The target is a carbohydrate binding module family 25 domain-containing protein from Bacillota: MIPKSRYGEGVGRLKVMHDADYPGGVSVDPTPITAGQKTYILYNGLLAKSGAHEVYLHMGYGDAGKWHGVKEVRMEHTGWGFAKEFEAPFDNNLNFCFRDNANNWDNNNGYNWTFQIHNGKM

The starting binder is an antibody Fv: VH: EVQLVQSGAEVKKPGSSVKVSCKASGYTSTFFELSWVRQAPGQGLEWMGVIDTFTGNTNYAQKFQGRVTITADESTSTAYMELSSLRSEDTAVYYCARVDMDGGFYFQYWGQGTLVTVSS VL: NFMLTQPHSVSESPGKTVTISCTRSSGKLNRLFLQWYQQRPGSAPTTVIYEGKKRPSGVPDRFSGSIDSSSNSASLTISGLKTEDEADYYCQSLDGSTYLTVFGGGTKLTVL

Folding the sequences together gives this model.
Amino acid sequence: MIPKSRYGEGVGRLKVMHDADYPGGVSVDPTPITAGQKTYILYNGLLAKSGAHEVYLHMGYGDAGKWHGVKEVRMEHTGWGFAKEFEAPFDNNLNFCFRDNANNWDNNNGYNWTFQIHNGKM
Amino acid sequence: EVQLVQSGAEVKKPGSSVKVSCKASGYTSTFFELSWVRQAPGQGLEWMGVIDTFTGNTNYAQKFQGRVTITADESTSTAYMELSSLRSEDTAVYYCARVDMDGGFYFQYWGQGTLVTVSS
Amino acid sequence: NFMLTQPHSVSESPGKTVTISCTRSSGKLNRLFLQWYQQRPGSAPTTVIYEGKKRPSGVPDRFSGSIDSSSNSASLTISGLKTEDEADYYCQSLDGSTYLTVFGGGTKLTVL
């Protein structure tokens, strides 16, 4: 069965991200992340493997030790995992972790995930 | 669905403090970012600060640094804004506001506002 | 660290189109941090535009937003003006270096 998704052209992007099998079950595309361009996150980590029905992307910007603009967004459950598309807003770090609907967290053993957002011409 | 309900109007004397509450309902998660915004009579909106209810981290506008304290109580889904050393120019309607769950940096949910009057 | 400047007031007749500007004083305006709020008397603000041009569910398509990078400004355009559009309008942004929120001074729209 081909999962329905608004992220990418159906199966192509999410399948490639899934098949890359990055550590912790987290794939980010494109890398490097460029400000003002679409960024996709695919999650198949601990919460997904444990059968979570809903996963939330908990994200913020800036120093990995002190996040700013923190928000939580519900991810789309696809056949390749939990996905979210967004536009990266500026050339600072993107920090994130995940939560399920039962308040279990996957924070990458306390390290979270941190990606630098590179300067694009805005 | 999500509703922010604030505490009632207050009348305060100069030099005192006020603590306004904002209770979230219709939403089970205690993890949200909540801002306080005030509006003096006939004036525009003025952002005071924000709390991340997951970490307890706050960020305050420079104008209010040292006078404002924003806190949250996860067990009751309630946030508080305390403003100390009140002056007559602190007379305003105080709003709590929180961002949209599905993205953006905009305040989707607003409380009804709390009028704080500072008079001698 | 920066200011958002709006005209104090604008007025226009029902059925016409009005545009409200919002100019950032220093640093480049970022569409992704640019919002517009409507506030009717006695009410809390409501969002009419977010991320410079997007409408929340329930906001009519006669409300639109745009960015002009050459003037470092944003615009809220309301076409087919209705008397119910009479309100105060605020732009809002975020300082990308301090992560502080900034509101514009507000614009009173009168529908005559």
């Amino acid at each position: 069965m081909i999962p329905k998704s608004r992220y990418g052209e159906g199966v192509g992007r999410l399948k490639v991200m899934h098949d890359a099998d990055y550590p912790g079950g987290v794939s980010v595309d494109p890398t490097p992340i460029t400000a003002g361009q679409k960024t996709y996150i695919l999650y198949n980590g601990l919460l997904a493997k444990s059968g979570a029905h809903e996963v939330y992307l908990h994200m913020g910007y800036g120093d990995a030790g002190k996040w700013h603009g923190v928000k939580e967004v519900r991810m789309e459950h696809t056949g390749w995992g939990f996905a979210k598309e967004f536009e990266a807003p500026f050339d600072n770090n993107l920090n994130f972790c995940f939560r399920d609907n039962a308040n279990n967290w996957d924070n990458n053993n306390g390290y979270n995930w941190t990606f630098q957002i590179h300067n694009g011409k805005m | 669905e999500v509703q922010l309900v604030q505490s009632g109007a207050e009348v305060k004397k100069p030099g005192s403090s006020v603590k306004v509450s904002c209770k979230a309902s219709g939403y089970t998660s205690t993890f949200f970012e909540l801002s306080w915004v005030r509006q003096a009579p006939g004036q525009g909106l003025e952002w005071m600060g924000v709390i991340d209810t997951f970490t307890g981290n706050t960020n305050y506008a420079q104008k209010f640094q040292g006078r404002v304290t924003i806190t949250a109580d996860e067990s009751t889904s309630t946030a508080y804004m305390e403003l100390s050393s009140l002056r007559s120019e602190d007379t305003a309607v105080y709003y709590c506001a929180r961002v949209d769950m599905d993205g953006g940096f905009y305040f989707q949910y607003w409380g009804q506002g709390t009028l704080v009057t500072v008079s001698s | 660290n920066f200011m958002l400047t709006q005209p104090h007031s604008v007025s226009e007749s029902p059925g016409k189109t009005v545009t409200i500007s919002c100019t950032r004083s220093s640093g480049k305006l970022n569409r992704l941090f640019l919002q517009w709020y409507q506030q009717r008397p006695g009410s809390a603000p409501t969002t009419v535009i977010y991320e410079g041009k997007k409408r929340p569910s329930g906001v009519p398509d006669r409300f639109s937003g745009s960015i002009d990078s050459s003037s470092n400004s944003a615009s809220l355009t309301i076409s087919g003006l209705k008397t119910e559009d009479e309100a105060d309008y605020y732009c809002q942004s975020l300082d990308g270096s301090t992560y502080l929120t900034v509101f514009g001074g507000g614009t009173k729209l009168t529908v005559l």

The site spans target residues K66 to E72, flanked by H58 and W105 and by Y61, E87, P89 and F90. Numbering is sequential along each chain, and binder residues are marked heavy-chain or light-chain. All structures and binding effects here are computed, not measured. Each variant is compared with the parent sequence, the best design so far.

Would heavy-chain F31W and G103E with light-chain Y99L disrupt binding? F31 rests on target R99 and W105, and G103 grazes target K71 and V73. Y99 lies against target Y61, H68 and F90 and hydrogen-bonds to N92.

Prediction: Yes, binding is severely disrupted. No reliable pose emerges, and no single swap can be blamed.

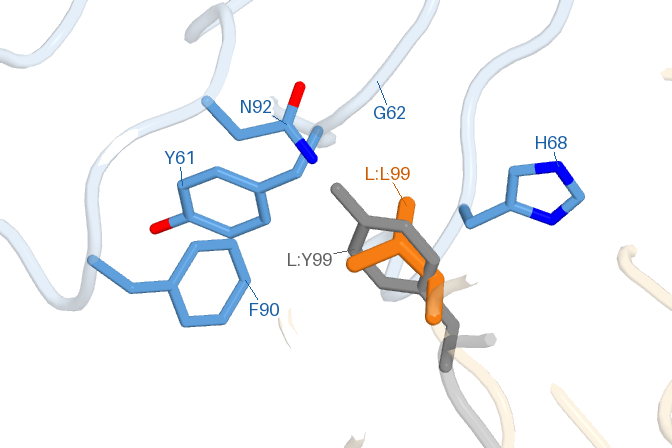
Light-chain Y99L near target Y61, H68 and F90, with the old side chain gray, the new one orange and target residues blue. In every panel, a dashed line is a polar contact in that particular model; the text counts only contacts that most of the models share.

In terms of binding, is heavy-chain S29G with D52L an improvement or a regression? S29 skims target E72 and R99, while D52 sits against target V70.

Prediction: A regression. The pose is too uncertain to show why.

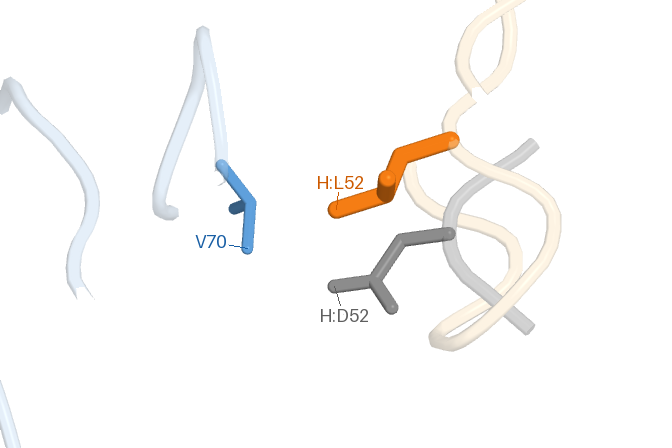
Heavy-chain D52L beside target V70.

Does heavy-chain D52M with light-chain Y99Q hurt binding? D52 meets target V70, and Y99 meets the target rings of Y61, H68 and F90.

Prediction: Yes, it hurts badly. The binder cannot be placed confidently, but losing an aromatic ring among other rings is a plausible cost.

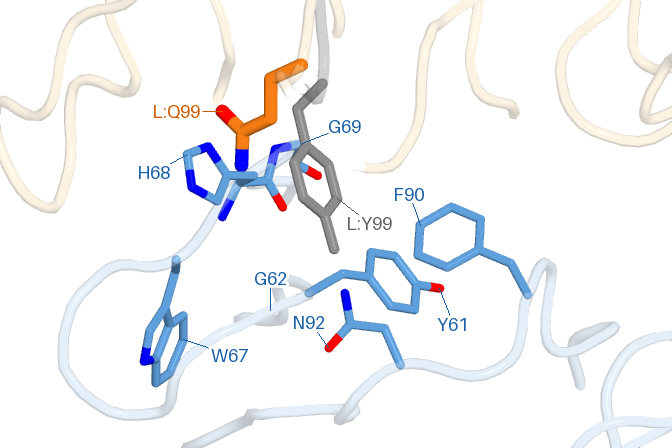
Light-chain Y99Q, overlaid on the parent pose, near target Y61, H68 and F90.

What's the verdict on heavy-chain T58S and V99I with light-chain F33G? T58 and V99 brush target K66 and K71 respectively, and F33 covers target P89 and F90.

Prediction: Neutral, with binding about unchanged. S58 still brushes K66, I99 settles against target G69 and K71, and G33 makes no lasting contact. Heavy-chain F105 picks up P89 and F90, perhaps compensating for the missing ring.

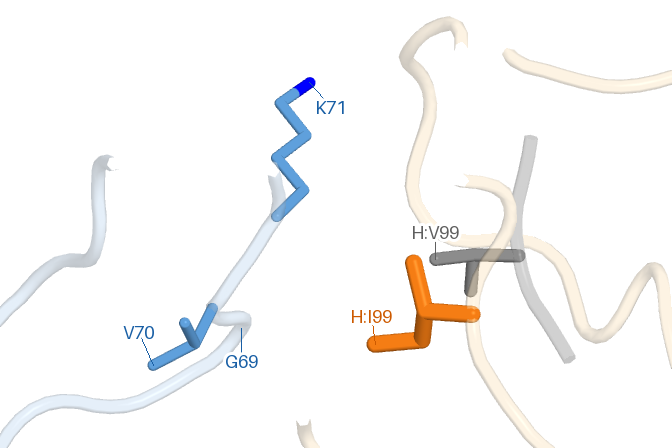
Heavy-chain V99I beside target G69, V70 and K71.

Would heavy-chain F54K and M101R disrupt binding? F54 leans on target H58 and W105, while M101 just reaches target E72 and V73.

Prediction: No, binding looks undisturbed. K54 only grazes W105, but R101 lies along target V70, K71 and E72 and hydrogen-bonds to the V70 backbone. The gain may offset the loss.

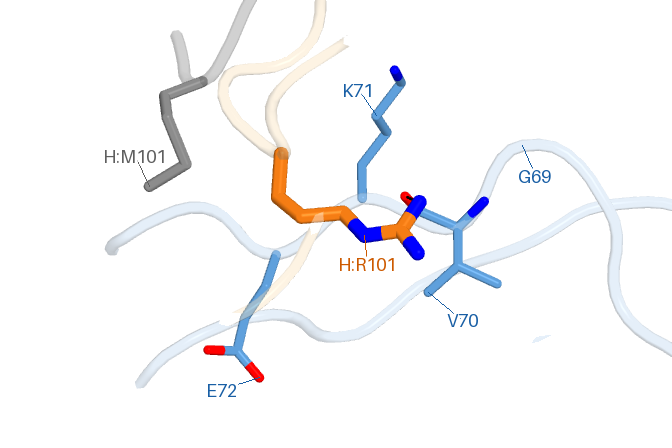
Heavy-chain M101R near target V70, K71 and E72, with the parent overlaid on the new pose.

Is light-chain Y99R an improvement or a regression for binding? The tyrosine touches target Y61, H68 and F90 and hydrogen-bonds to N92.

Prediction: A large regression, with no dependable pose. This swap stands alone, so the loss is its own. A flexible, charged side chain probably substitutes poorly for a ring in this aromatic patch.

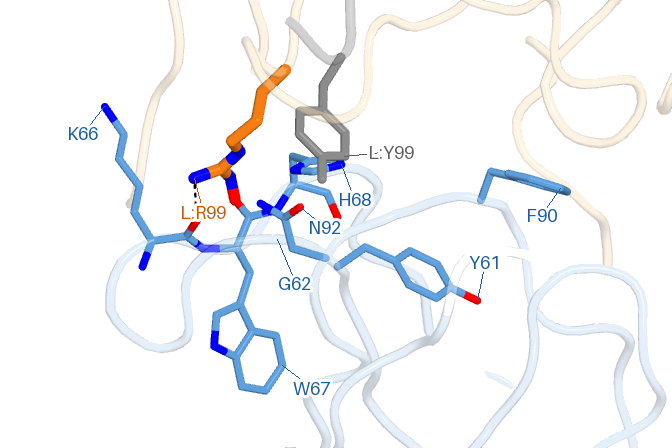
Light-chain Y99R among target Y61, H68, F90 and N92.

Do heavy-chain F31W, F54S and M101D hurt binding? F31 contacts target R99 and W105, F54 contacts target H58 and W105, and M101 skims target E72 and V73.

Prediction: No, binding is essentially unchanged. W31 rests on H58 and E72, possibly making up for S54, which hardly reaches H58. D101 stays peripheral, and heavy-chain F105 gains target P89.

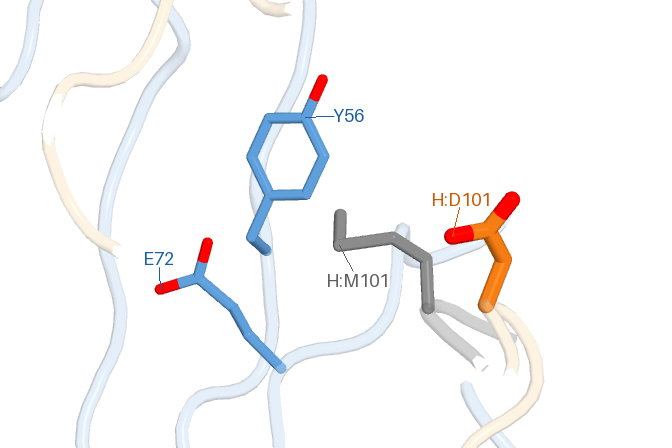
Heavy-chain M101D near target Y56 and E72.

What's the verdict on heavy-chain F31L with G103P? F31 lies against target R99 and W105, and G103 brushes target K71 and V73.

Prediction: Unfavourable, with much weaker binding and no trustworthy pose. Leucine gives up a ring and proline restricts the loop backbone, so either could be responsible.

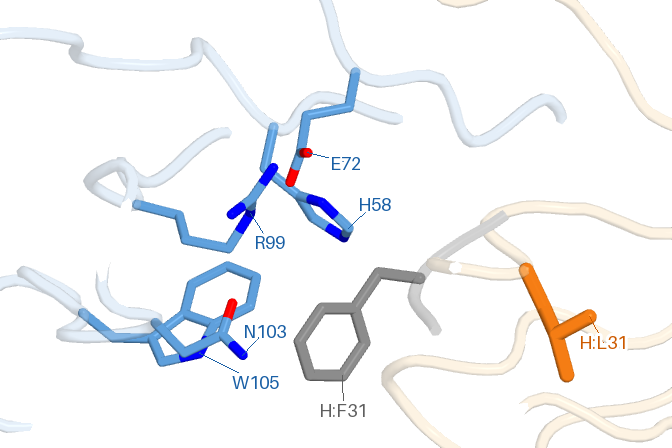
Heavy-chain F31L near target H58, R99 and W105.

Would heavy-chain T58W with light-chain L32K disrupt binding? T58 grazes target K66, while L32 sits on target E87 and P89.

Prediction: Yes, binding is heavily disrupted, and the pose is unresolved. Tryptophan may crowd its neighbours, or lysine may suit the nonpolar face of P89 poorly.

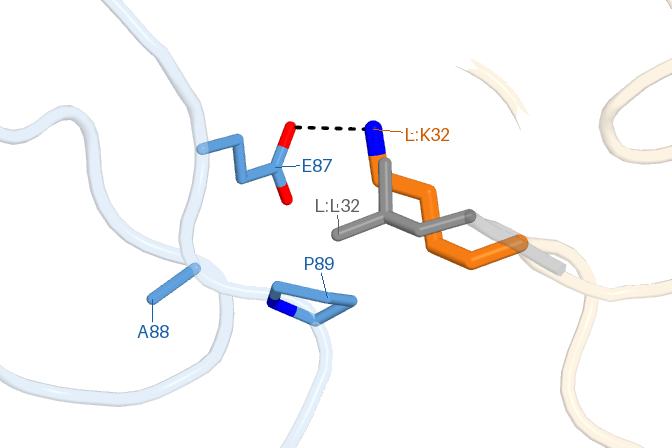
Light-chain L32K beside target E87, A88 and P89.

For binding, is heavy-chain D52M with light-chain R31S and Y99T an improvement or a regression? D52 touches target V70, R31 forms a salt bridge with target E87, and Y99 occupies the aromatic patch.

Prediction: A steep regression. No convincing pose appears and the swaps cannot be separated, though the result matches the earlier replacements of light-chain Y99.

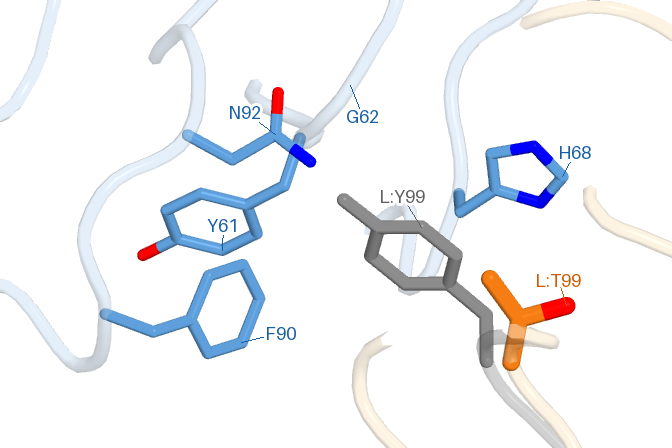
Light-chain Y99T, overlaid on the parent pose, near target Y61, H68 and F90.

Do heavy-chain F54W and V99E hurt binding? F54 rests on target H58 and W105, and V99 only skims target K71.

Prediction: No, they help, and both join the parent sequence. W54 keeps those contacts and adds target W67 and C97, while E99 forms a salt bridge with K71. Heavy-chain S29 also gains a hydrogen bond to target E72. Broader packing and charge pairing may both contribute.

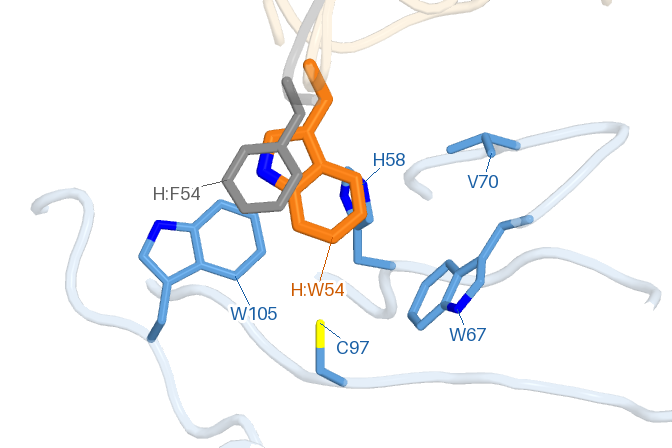
Heavy-chain F54W among target H58, W67, C97 and W105.

What's the verdict on heavy-chain W54Y? The tryptophan spans target H58, W67, C97 and W105.

Prediction: Unfavourable, with weaker binding, so W54 stays. Tyrosine reaches only H58 and W105. Heavy-chain F31 loses H58 and heavy-chain E99 loses its salt bridge, although the heavy-chain G103 backbone gains a hydrogen bond to target K71. The larger ring seems to fill this spot better and may steady nearby contacts.

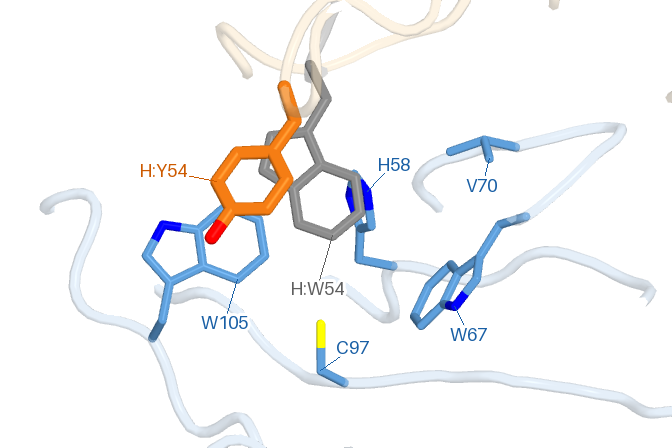
Heavy-chain W54Y among target H58, W67, C97 and W105.

Would heavy-chain S29N, F31Y and G103Q disrupt binding? S29 hydrogen-bonds to target E72, F31 contacts target H58, E72, R99 and W105, and G103 grazes target K71 and V73.

Prediction: No, they enhance binding, and all three are carried forward. N29 hydrogen-bonds to the E72 backbone, and Y31 retains most of the ring's contacts. Q103 hydrogen-bonds to the backbone of target E85 and leans on F86. The backbones of heavy-chain D100 and D102 now hydrogen-bond to K71, and D102 forms a salt bridge with target K84. This wider polar network probably helps, but no one swap can claim the credit.

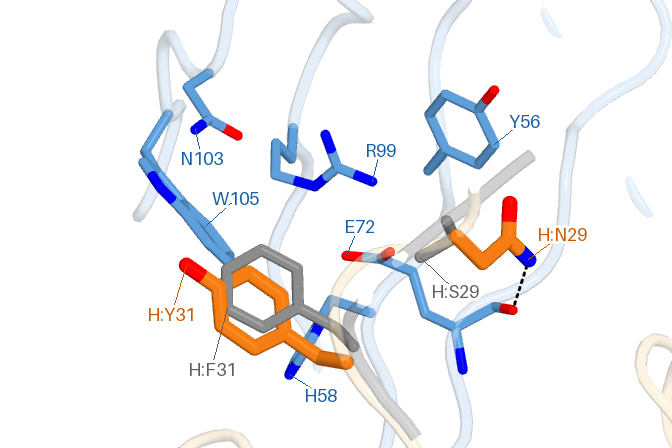
Heavy-chain F31Y and S29N near target H58, E72, R99 and W105.

In terms of binding, is light-chain F33L an improvement or a regression? The phenylalanine lies against target P89 and F90.

Prediction: A large improvement, and L33 enters the parent sequence. Leucine touches the same two residues. Light-chain Y99 gains contact with target Y61 but loses its hydrogen bond to N92, and light-chain L94 leaves F90. A smaller hydrophobic group may fit more comfortably, though the contacts do not explain so large a gain.

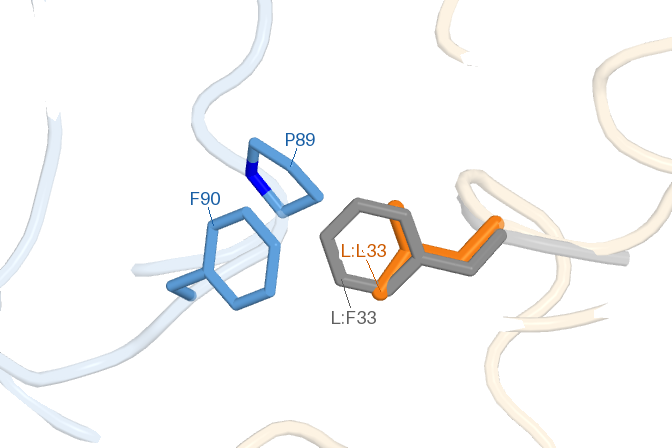
Light-chain F33L beside target P89 and F90.

Do heavy-chain N59S and F105Y hurt binding? N59 brushes target H68, while F105 nestles among target Y61, G69, K71, P89 and F90.

Prediction: No, binding is essentially unchanged, and neither swap is kept. S59 still brushes H68. Y105 gains a hydrogen bond to the G69 backbone but loses Y61, possibly an even trade.

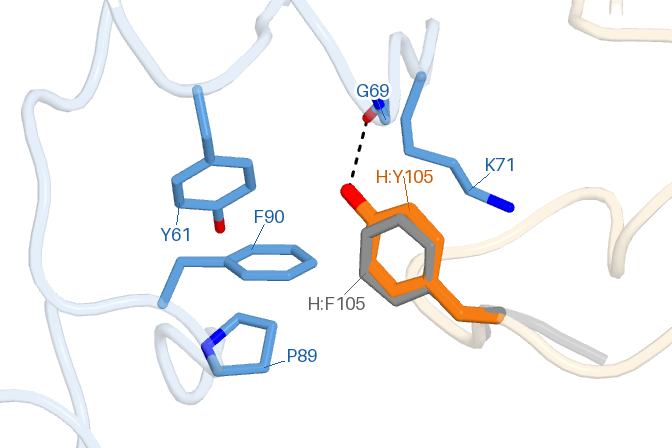
Heavy-chain F105Y among target Y61, G69, K71, P89 and F90.

What's the verdict on light-chain L32S with G96L? L32 contacts target G36, E87 and P89, and G96 just reaches target F90.

Prediction: Unfavourable, with far weaker binding. S32 keeps only P89, hydrogen-bonding to its backbone, and L96 presses on F90. Light-chain L33 loses P89, light-chain Y99 loses target Y61, and heavy-chain N57 loses target K66. Lost packing at 32 or added bulk at 96 may shift the interface.

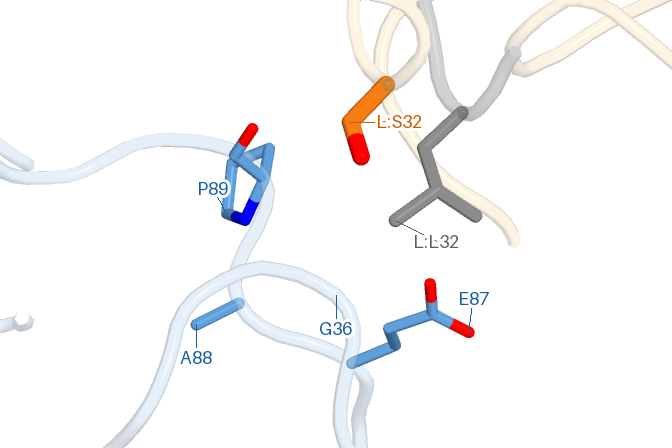
Light-chain L32S near target G36, E87 and P89.

The best design overall, predicted to bind far better than the start, carries heavy-chain S29N, F31Y, F54W, V99E and G103Q with light-chain F33L: VH: EVQLVQSGAEVKKPGSSVKVSCKASGYTNTYFELSWVRQAPGQGLEWMGVIDTWTGNTNYAQKFQGRVTITADESTSTAYMELSSLRSEDTAVYYCAREDMDQGFYFQYWGQGTLVTVSS VL: NFMLTQPHSVSESPGKTVTISCTRSSGKLNRLLLQWYQQRPGSAPTTVIYEGKKRPSGVPDRFSGSIDSSSNSASLTISGLKTEDEADYYCQSLDGSTYLTVFGGGTKLTVL

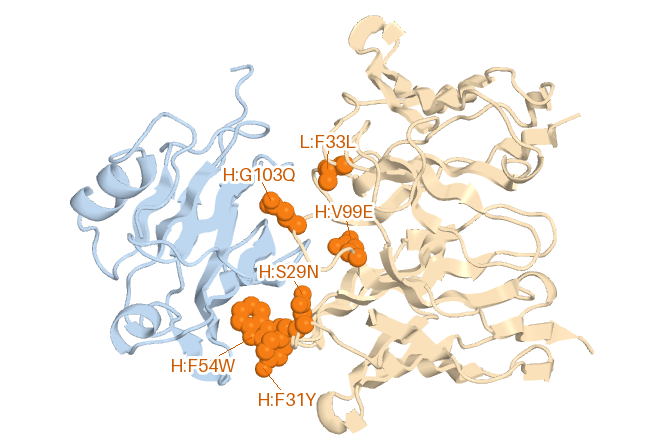
The final complex, with the target pale blue, the binder pale orange and side chains that differ from the start as orange spheres.

The predictions favour a binder that covers two aromatic patches on the target. Around target H58 and W105, they prefer tryptophan at heavy-chain 54, accompanied by a ring at heavy-chain 31. Around target Y61, H68 and F90, they favour tyrosine at light-chain 99, with phenylalanine or tyrosine at heavy-chain 105. Beside target P89, leucines at light-chain 32 and 33 fare best.

The favoured design also meets the target's lysines and exposed backbone with polar groups. Heavy-chain E99 and D102 pair with target K71 and K84, while heavy-chain N29, E33 and Q103 hydrogen-bond to the target backbone, although none is tested alone.

The clearest thing to avoid is replacing light-chain Y99 with a nonaromatic residue. Polar residues at light-chain 32, hydrophobic ones at heavy-chain 52 and proline at heavy-chain 103 also accompany weaker predicted binding, though always alongside other swaps.